Biochemist: A tryptophan on a helix stands out at this site on the target, a bacterial DUF2007 domain-containing protein. The binder is an antibody Fv, numbered sequentially along each chain.

The target sequence is: MDMKVFQAFETVQERARYLLQQEITTKVDIVDLTPVARACIGDINLPIVGAKGETDEQVIAKAKAWLQEAAGGEA

The starting design is: VH: EVQLVQSGAEVKKPGESLKISCKGSGYKFSVYAVGWVRQMPGKGLEWMGDILAFFGHITYSEKFKVQVTISADKSISTAYLQWSSLKASDTAMYYCARNNFSDLNPDISMLDYWGQGTLVTVSS VL: DIVMTQTPLSLSVTPGQPASISCRSSQSVLGSNGDNALHWYLQKPGQSPQLLIYKASNRFSGVPDRFSGSGSGTDFTLKISRVEAEDVGVYYCSQNLYGRVTFGQGTKVEIK

In silico complex, binder last:
């Protein structure tokens, strides 16, 4: 992901569309002393965290759903 | 225009329950978190926690984690703060604010738009 | 938790004169993308807080250009180039790094 291109977008909708073109991965995060998957794009953390026992694929799907909602044009 | 409108002032007695609300409009409510901030009389601001309504993911301040419950109903664009048993020390102004992930990145956020506040008075 | 310390806690200013408020964090608030998770708010008497400066140096929408922010890492400054009567209130810095938020104690600005 090119951070300068990303930061130049003026709207959350444009930024979300750009993020949807990127590879979404997971990393281990600790939430309330519980290891869970957190969605990320490179070094950028997304605010999408899996519940206990959710797989990486499930968390990535949640991140895509959230970004698709953000990418929609309706306020 | 982004707006957060809170429920009205409350006068309660110790031991009573309370649920106050914060309704967001003018933006996609479920895409952003709603944060709750306490201001005790004559004191500063204290972040209590926030909720990302899309999935109901809640982050609590450790100070408030067992004292309050944060929830949301995204179908009516509303977040809630509630107590099961109020104490006199809960007397304060409570603000909601939109927690904006300006880069769609939870590393850095900002409380960009604030509700008008809900005064909660707890006295015997 | 990251502790935010403001100085001074109180400031009396003659109208038209500059004002400067310092905010220091107990740990760096520099995010992974190189932005500082440091914001400034004004709470005017009887009002909700309003965002003034985000990410250390960016003015929020509608904020006059007499307000400016600077600093990085742990030491930050809010400056008001020419204080006006409408600028009275309590100024707070906050850090919003990694899903946690803490505020400074506030700086009360009054007109002398």
């Amino acid at each position: 992901m090119d951070m300068k291109v990303f930061q130049a977008f003026e709207t959350v909708q444009e930024r979300a569309r750009y993020l949807l073109q990127q590879e979404i991965t997971t990393k281990v995060d600790i939430v309330d002393l519980t290891p869970v998957a957190r969605a990320c794009i490179g070094d950028i953390n997304l605010p999408i965290v899996g519940a206990k026992g959710e797989t990486d694929e499930q968390v990535i799907a949640k991140a895509k759903a959230w970004l698709q909602e953000a990418a929609g044009g309706e306020a | 225009e982004v707006q957060l409108v809170q429920s009205g002032a409350e006068v309660k007695k110790p031991g009573e329950s309370l649920k106050i609300s914060c309704k967001g409009s003018g933006y996609k409510f479920s895409v952003y978190a709603v944060g709750w901030v306490r201001q005790m009389p004559g004191k500063g601001l204290e972040w209590m926690g926030d909720i990302l309504a899309f999935f109901g993911h809640i982050t609590y301040s450790e100070k408030f984690k067992v004292q309050v419950t944060i929830s949301a109903d995204k179908s009516i664009s509303t977040a809630y703060l509630q107590w099961s048993s109020l104490k006199a020390s809960d007397t304060a102004m409570y603000y909601c604010a939109r927690n904006n992930f300006s880069d769609l990145n939870p590393d850095i956020s900002m409380l960009d738009y604030w509700g008008q506040g809900t005064l909660v008075t707890v006295s015997s | 938790d990251i502790v935010m310390t403001q100085t001074p806690l109180s400031l009396s200013v003659t109208p038209g004169q500059p004002a400067s408020i310092s905010c220091r964090s107990s740990q760096s608030v520099l995010g992974s993308n190189g932005d500082n998770a440091l914001h400034w708010y004004l709470q005017k008497p009887g009002q909700s807080p309003q965002l003034l400066i985000y990410k250390a140096s960016n003015r929020f929408s509608g904020v006059p250009d007499r307000f400016s922010g600077s600093g990085s890492g742990t030491d930050f400054t809010l400056k008001i180039s020419r204080v006006e009567a409408e600028d009275v209130g309590v100024y707070y810095c906050s850090q919003n790094l990694y899903g946690r938020v803490t505020f400074g104690q506030g700086t009360k600005v009054e007109i002398k």

Structural biologist: All structures and outcomes here come from computation rather than measurement. In the starting model, heavy-chain loops gather around that tryptophan, target Trp66, with no light-chain contacts evident. Each mutant is built on and compared with the template, meaning the best design so far.

Biochemist: What does heavy-chain p.Asp103Tyr, in CDR-H3, do?

Structural biologist: Predicted binding is essentially unchanged, so the template stays. Aspartate touches target Phe6 and forms a salt bridge with target Arg15, whereas tyrosine rests against both. Heavy-chain Asp107 also loses its hydrogen bond to target Asn45. Packing by the ring may offset the missing polar interactions.

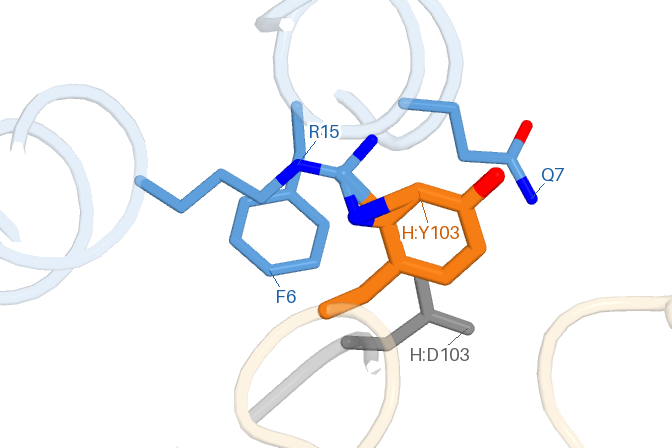
Heavy-chain p.Asp103Tyr is shown with the old side chain gray, the new one orange, and target Phe6, Gln7 and Arg15 blue. Each close-up shows one of several predicted models, with close polar atoms joined by dashes; the discussion ignores those that don't recur across predictions.

Biochemist: And heavy-chain p.Asp103Met?

Structural biologist: That is expected to hurt. Methionine gives up the salt bridge and settles against target Val12, Arg15, Ala16, Trp66 and Leu67, while heavy-chain Leu104 loses touch with target Arg15 and Ala16. The flexible, hydrophobic side chain seems to compete for its neighbor's patch.

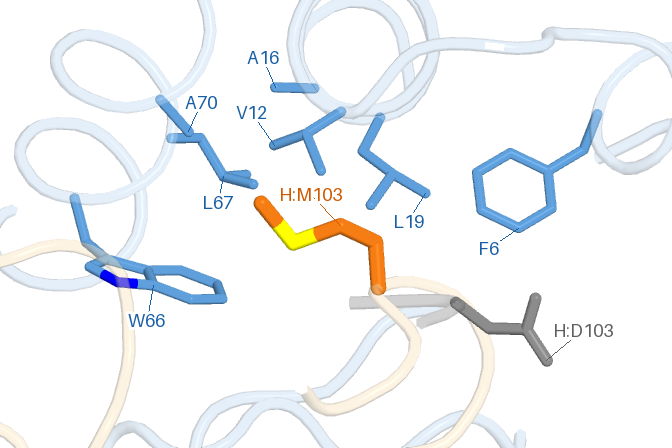
Heavy-chain p.Asp103Met appears with target residues including Val12, Ala16, Trp66 and Leu67.

Biochemist: What about heavy-chain p.Ser30Thr, in CDR-H1?

Structural biologist: It is predicted to be tolerated, without enough benefit to keep. Serine only grazes target Trp66 and Glu69, while threonine hydrogen-bonds to that glutamate. Heavy-chain Lys28 meanwhile loses its hydrogen bond to the backbone of target Gly72.

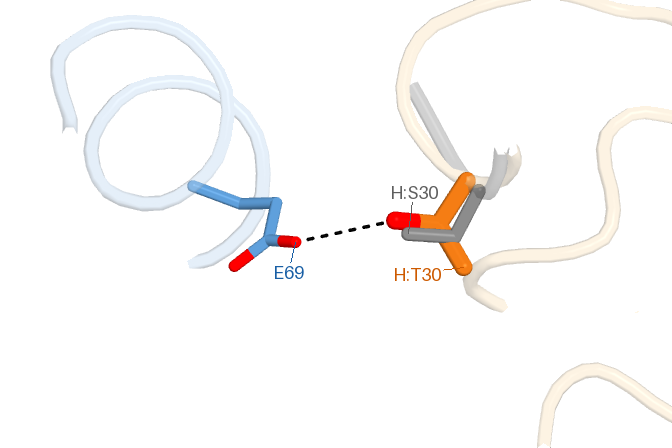
Heavy-chain p.Ser30Thr is drawn beside target Glu69.

Biochemist: How does heavy-chain p.Asn105Tyr fare in CDR-H3?

Structural biologist: Predicted binding stays about level, and asparagine remains. The side chain trades target Ile44 for Met3 and Phe6, and heavy-chain Pro106 picks up the isoleucine. The hydrogen bonds from heavy-chain Lys28 to target Gly72 and from heavy-chain Asp107 to target Asn45 disappear, so gains and losses may cancel.

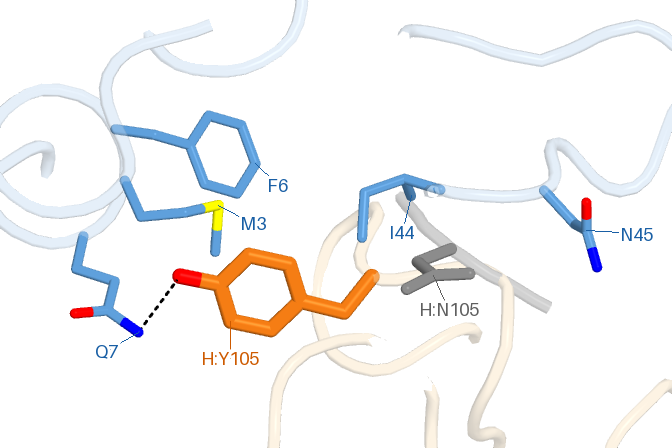
Heavy-chain p.Asn105Tyr is shown with target Met3, Phe6, Gln7, Ile44 and Asn45.

Biochemist: What happens with heavy-chain p.Val31Leu, in CDR-H1?

Structural biologist: Predicted binding is weaker. Valine nestles against target Trp66, Glu69 and Ala70, and its backbone hydrogen-bonds to the tryptophan. With leucine, the complex cannot be modelled reliably. Perhaps the space is too tight for a longer side chain.

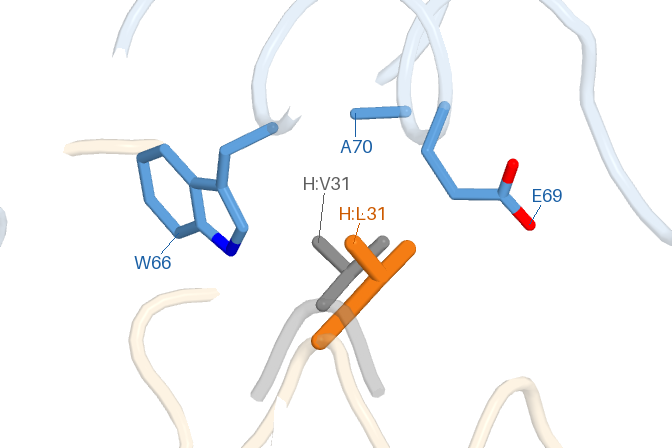
Heavy-chain p.Val31Leu appears alongside target Trp66, Glu69 and Ala70.

Biochemist: And heavy-chain p.Leu104Gly, in CDR-H3?

Structural biologist: This edit is predicted to be damaging. Leucine covers a largely hydrophobic helical surface made of target Val12, Arg15, Ala16, Leu19 and Trp66. The mutant has no dependable placement on the target. Glycine presumably removes an anchor and may loosen the loop.

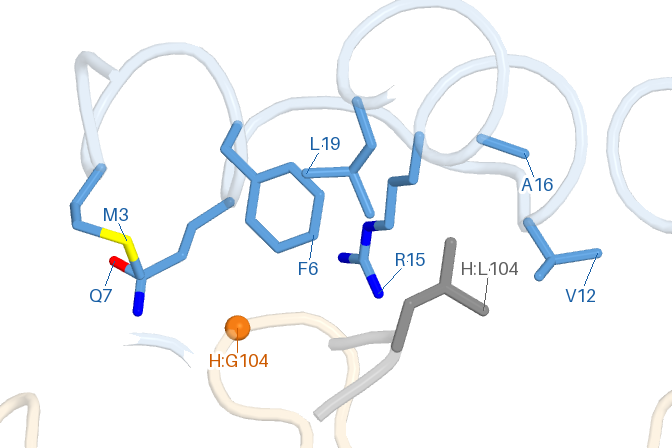
Heavy-chain p.Leu104Gly is laid onto the template's pose, with target residues including Val12, Arg15, Ala16 and Leu19.

Biochemist: What comes of heavy-chain p.Tyr32Ile, in CDR-H1?

Structural biologist: Predicted binding is reduced. Tyrosine merely brushes target Val12, and the mutant's position on the target is uncertain, so the contacts offer little explanation.

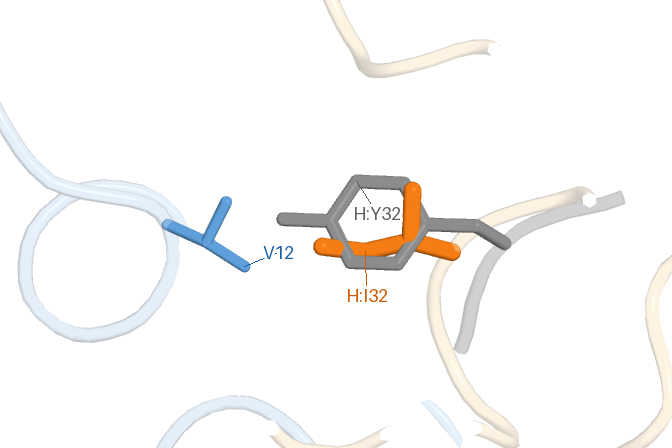
Heavy-chain p.Tyr32Ile is drawn with target Val12.

Biochemist: How about heavy-chain p.Gly26Ser, in the same loop?

Structural biologist: It is expected to make little difference and is not adopted. Glycine just skims target Ala75, at the end of the chain, and serine finds no lasting contact.

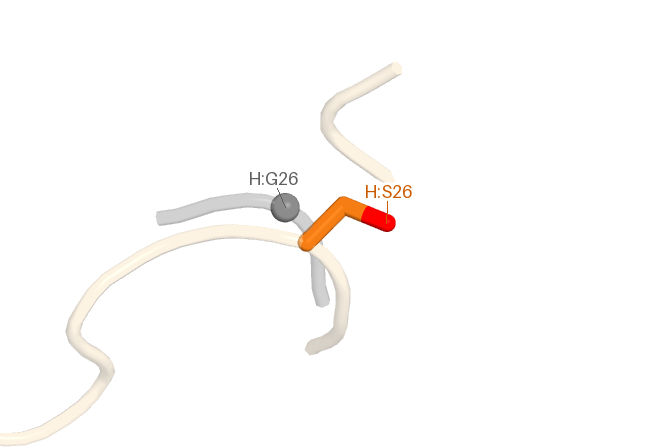
Heavy-chain p.Gly26Ser is shown with no target residue close enough to draw.

Biochemist: What does heavy-chain p.Tyr32Ala do?

Structural biologist: It is predicted to weaken binding. The faint contact with target Val12 fades, and heavy-chain Lys28 loses its bond to target Gly72, as it also does in tolerated mutants. Since neither isoleucine nor alanine stands in for tyrosine, the ring may support the antibody's own loops.

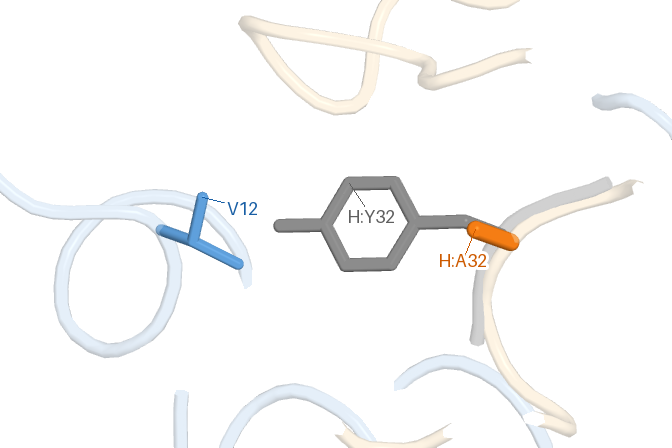
Heavy-chain p.Tyr32Ala appears with target Val12.

Biochemist: And heavy-chain p.Gly26Asn?

Structural biologist: Predicted binding is about the same, so glycine stays. Asparagine makes no persistent contact in place of glycine's light touch on target Ala75. This position seems too peripheral for either polar replacement to matter.

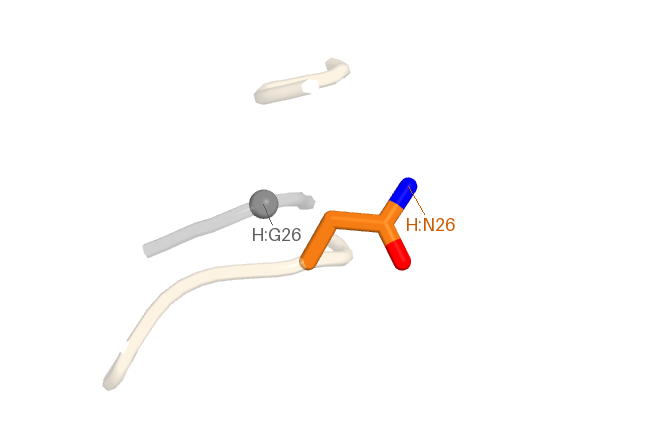
Heavy-chain p.Gly26Asn appears without any target residue in drawing range.

Biochemist: What about heavy-chain p.Leu52Arg, in CDR-H2?

Structural biologist: The edit is expected to hurt. Leucine lies against target Pro47, which arginine hardly engages. Heavy-chain Ser30 gains a hydrogen bond to target Glu69, while heavy-chain Lys28 loses its bond to target Gly72. A long, charged side chain probably suits the nonpolar proline ring poorly.

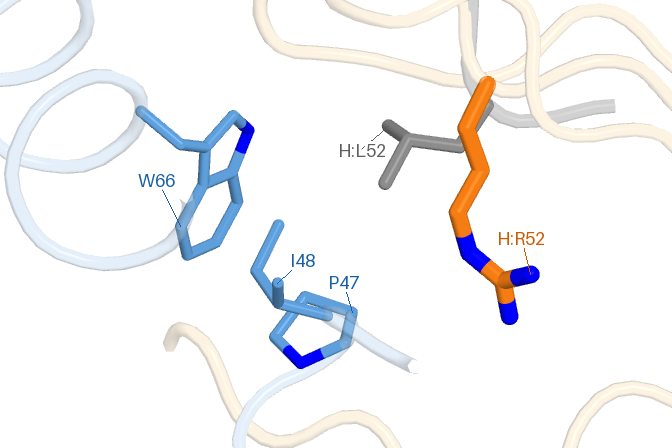
Heavy-chain p.Leu52Arg is shown with target Pro47, Ile48 and Trp66.

Biochemist: How does heavy-chain p.Phe55Asn fare in that loop?

Structural biologist: Predicted binding is much stronger, and this mutant becomes the template. Phenylalanine leans on target Ile48 and Lys62, whereas asparagine only brushes target Pro47, Ile48 and Val49. Heavy-chain Phe54 now reaches that isoleucine, suggesting that removing one ring lets its neighbor settle in. The heavy-chain Ser30 and Lys28 bonds change just as with p.Leu52Arg, so they alone are unlikely to explain the gain.

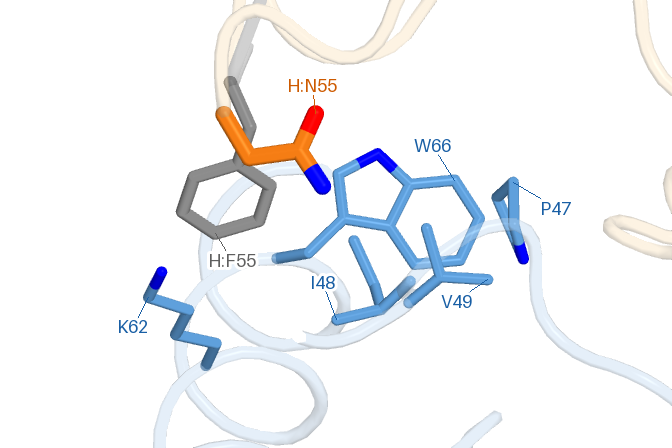
Heavy-chain p.Phe55Asn is drawn with target Pro47, Ile48, Val49, Lys62 and Trp66.

Biochemist: What happens with heavy-chain p.Pro106Val, in CDR-H3?

Structural biologist: It is predicted to strengthen binding and joins p.Phe55Asn in the template. Valine keeps proline's contacts with the target loop at Asn45, Leu46 and Pro47, and adds a backbone-to-backbone hydrogen bond with target Asn45. Heavy-chain Asn105 also bonds to that residue's backbone. Unlike proline, valine has an amide hydrogen to donate, which plausibly permits this pairing.

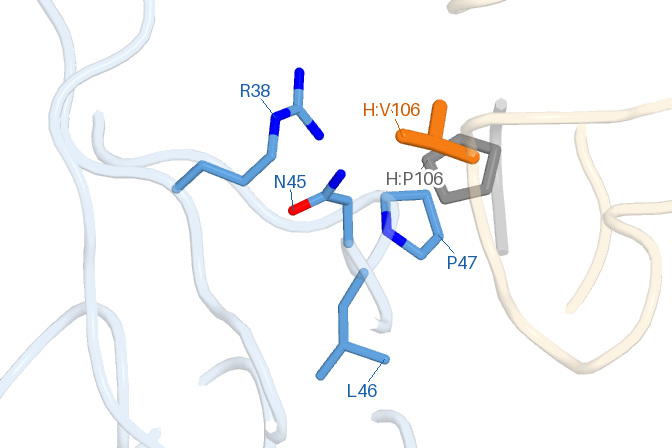
Heavy-chain p.Pro106Val appears with target Arg38, Asn45, Leu46 and Pro47.

Biochemist: And heavy-chain p.Leu104Lys?

Structural biologist: Predicted binding is sharply reduced. Lysine leaves leucine's hydrophobic patch and touches target Gln7 instead. Packing is also lost between heavy-chain Val31, Phe54 and Asp103 and target Trp66, Glu69 and Phe6, respectively. The cost of burying a charge probably shifts the whole interface.

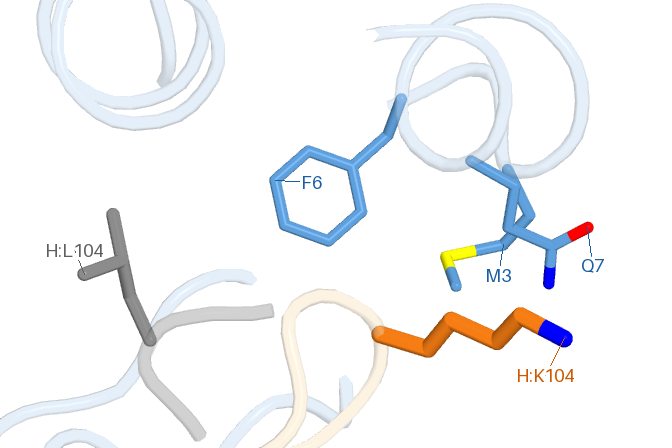
Heavy-chain p.Leu104Lys is shown near target Met3, Phe6 and Gln7, with the template laid onto the mutant's pose.

Biochemist: What does heavy-chain p.Phe54Leu do in CDR-H2?

Structural biologist: It is predicted to be damaging. Phenylalanine spans target Ile48, Lys62, Ala65, Trp66 and Glu69, but leucine retains only the tryptophan. Heavy-chain Asp107 also stops packing against target Asn45. The broad ring seems better able to bridge the target's helix and loop.

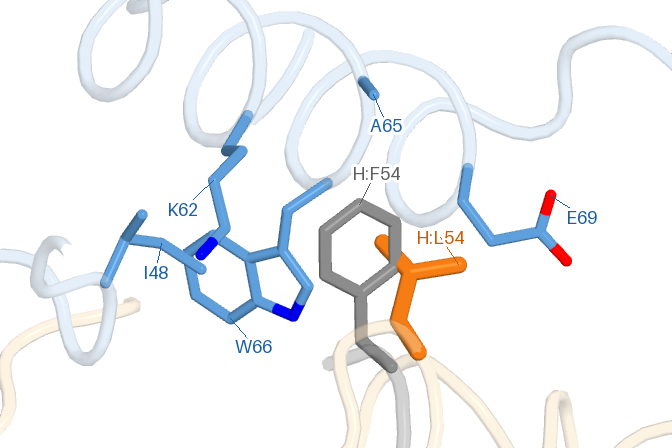
Heavy-chain p.Phe54Leu is drawn with target Ile48, Lys62, Ala65, Trp66 and Glu69.

Biochemist: Which design comes out best overall?

Structural biologist: The one carrying heavy-chain p.Phe55Asn and p.Pro106Val, with the light-chain sequence untouched. Its predicted binding is far stronger than the starting design's, and its interface is modelled with confidence.

Its sequence is: VH: EVQLVQSGAEVKKPGESLKISCKGSGYKFSVYAVGWVRQMPGKGLEWMGDILAFNGHITYSEKFKVQVTISADKSISTAYLQWSSLKASDTAMYYCARNNFSDLNVDISMLDYWGQGTLVTVSS VL: DIVMTQTPLSLSVTPGQPASISCRSSQSVLGSNGDNALHWYLQKPGQSPQLLIYKASNRFSGVPDRFSGSGSGTDFTLKISRVEAEDVGVYYCSQNLYGRVTFGQGTKVEIK

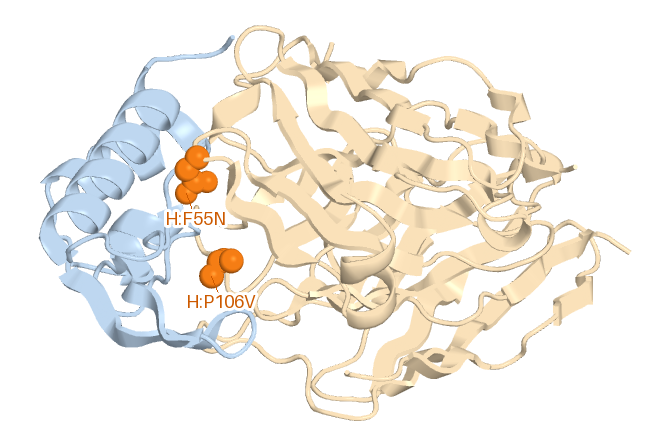
The whole final complex shows the target in pale blue, the binder in pale orange, and the side chains from heavy-chain p.Phe55Asn and p.Pro106Val as orange spheres.

Biochemist: So what does this target want from a binder?

Structural biologist: The predictions favor well-fitted hydrophobic side chains around target Trp66: compact heavy-chain Val31, aromatic Phe54 and aliphatic Leu104. Along the target loop, they favor nonpolar heavy-chain Leu52 against target Pro47, and valine at heavy-chain 106, whose backbone pairs with target Asn45. At heavy-chain 55, the smaller, polar asparagine is preferred to another ring. Heavy-chain Tyr32 is worth keeping despite its scant contact, while heavy-chain 103 accepts aspartate or tyrosine, and heavy-chain 26, 30 and 105 tolerate the replacements tried.

On the heavy-chain side, the predictions argue against positive charge at 52 or 104, glycine at 104, lengthening Val31 to leucine, removing the ring at 32 or 54, and a methionine at 103 that intrudes on Leu104's patch.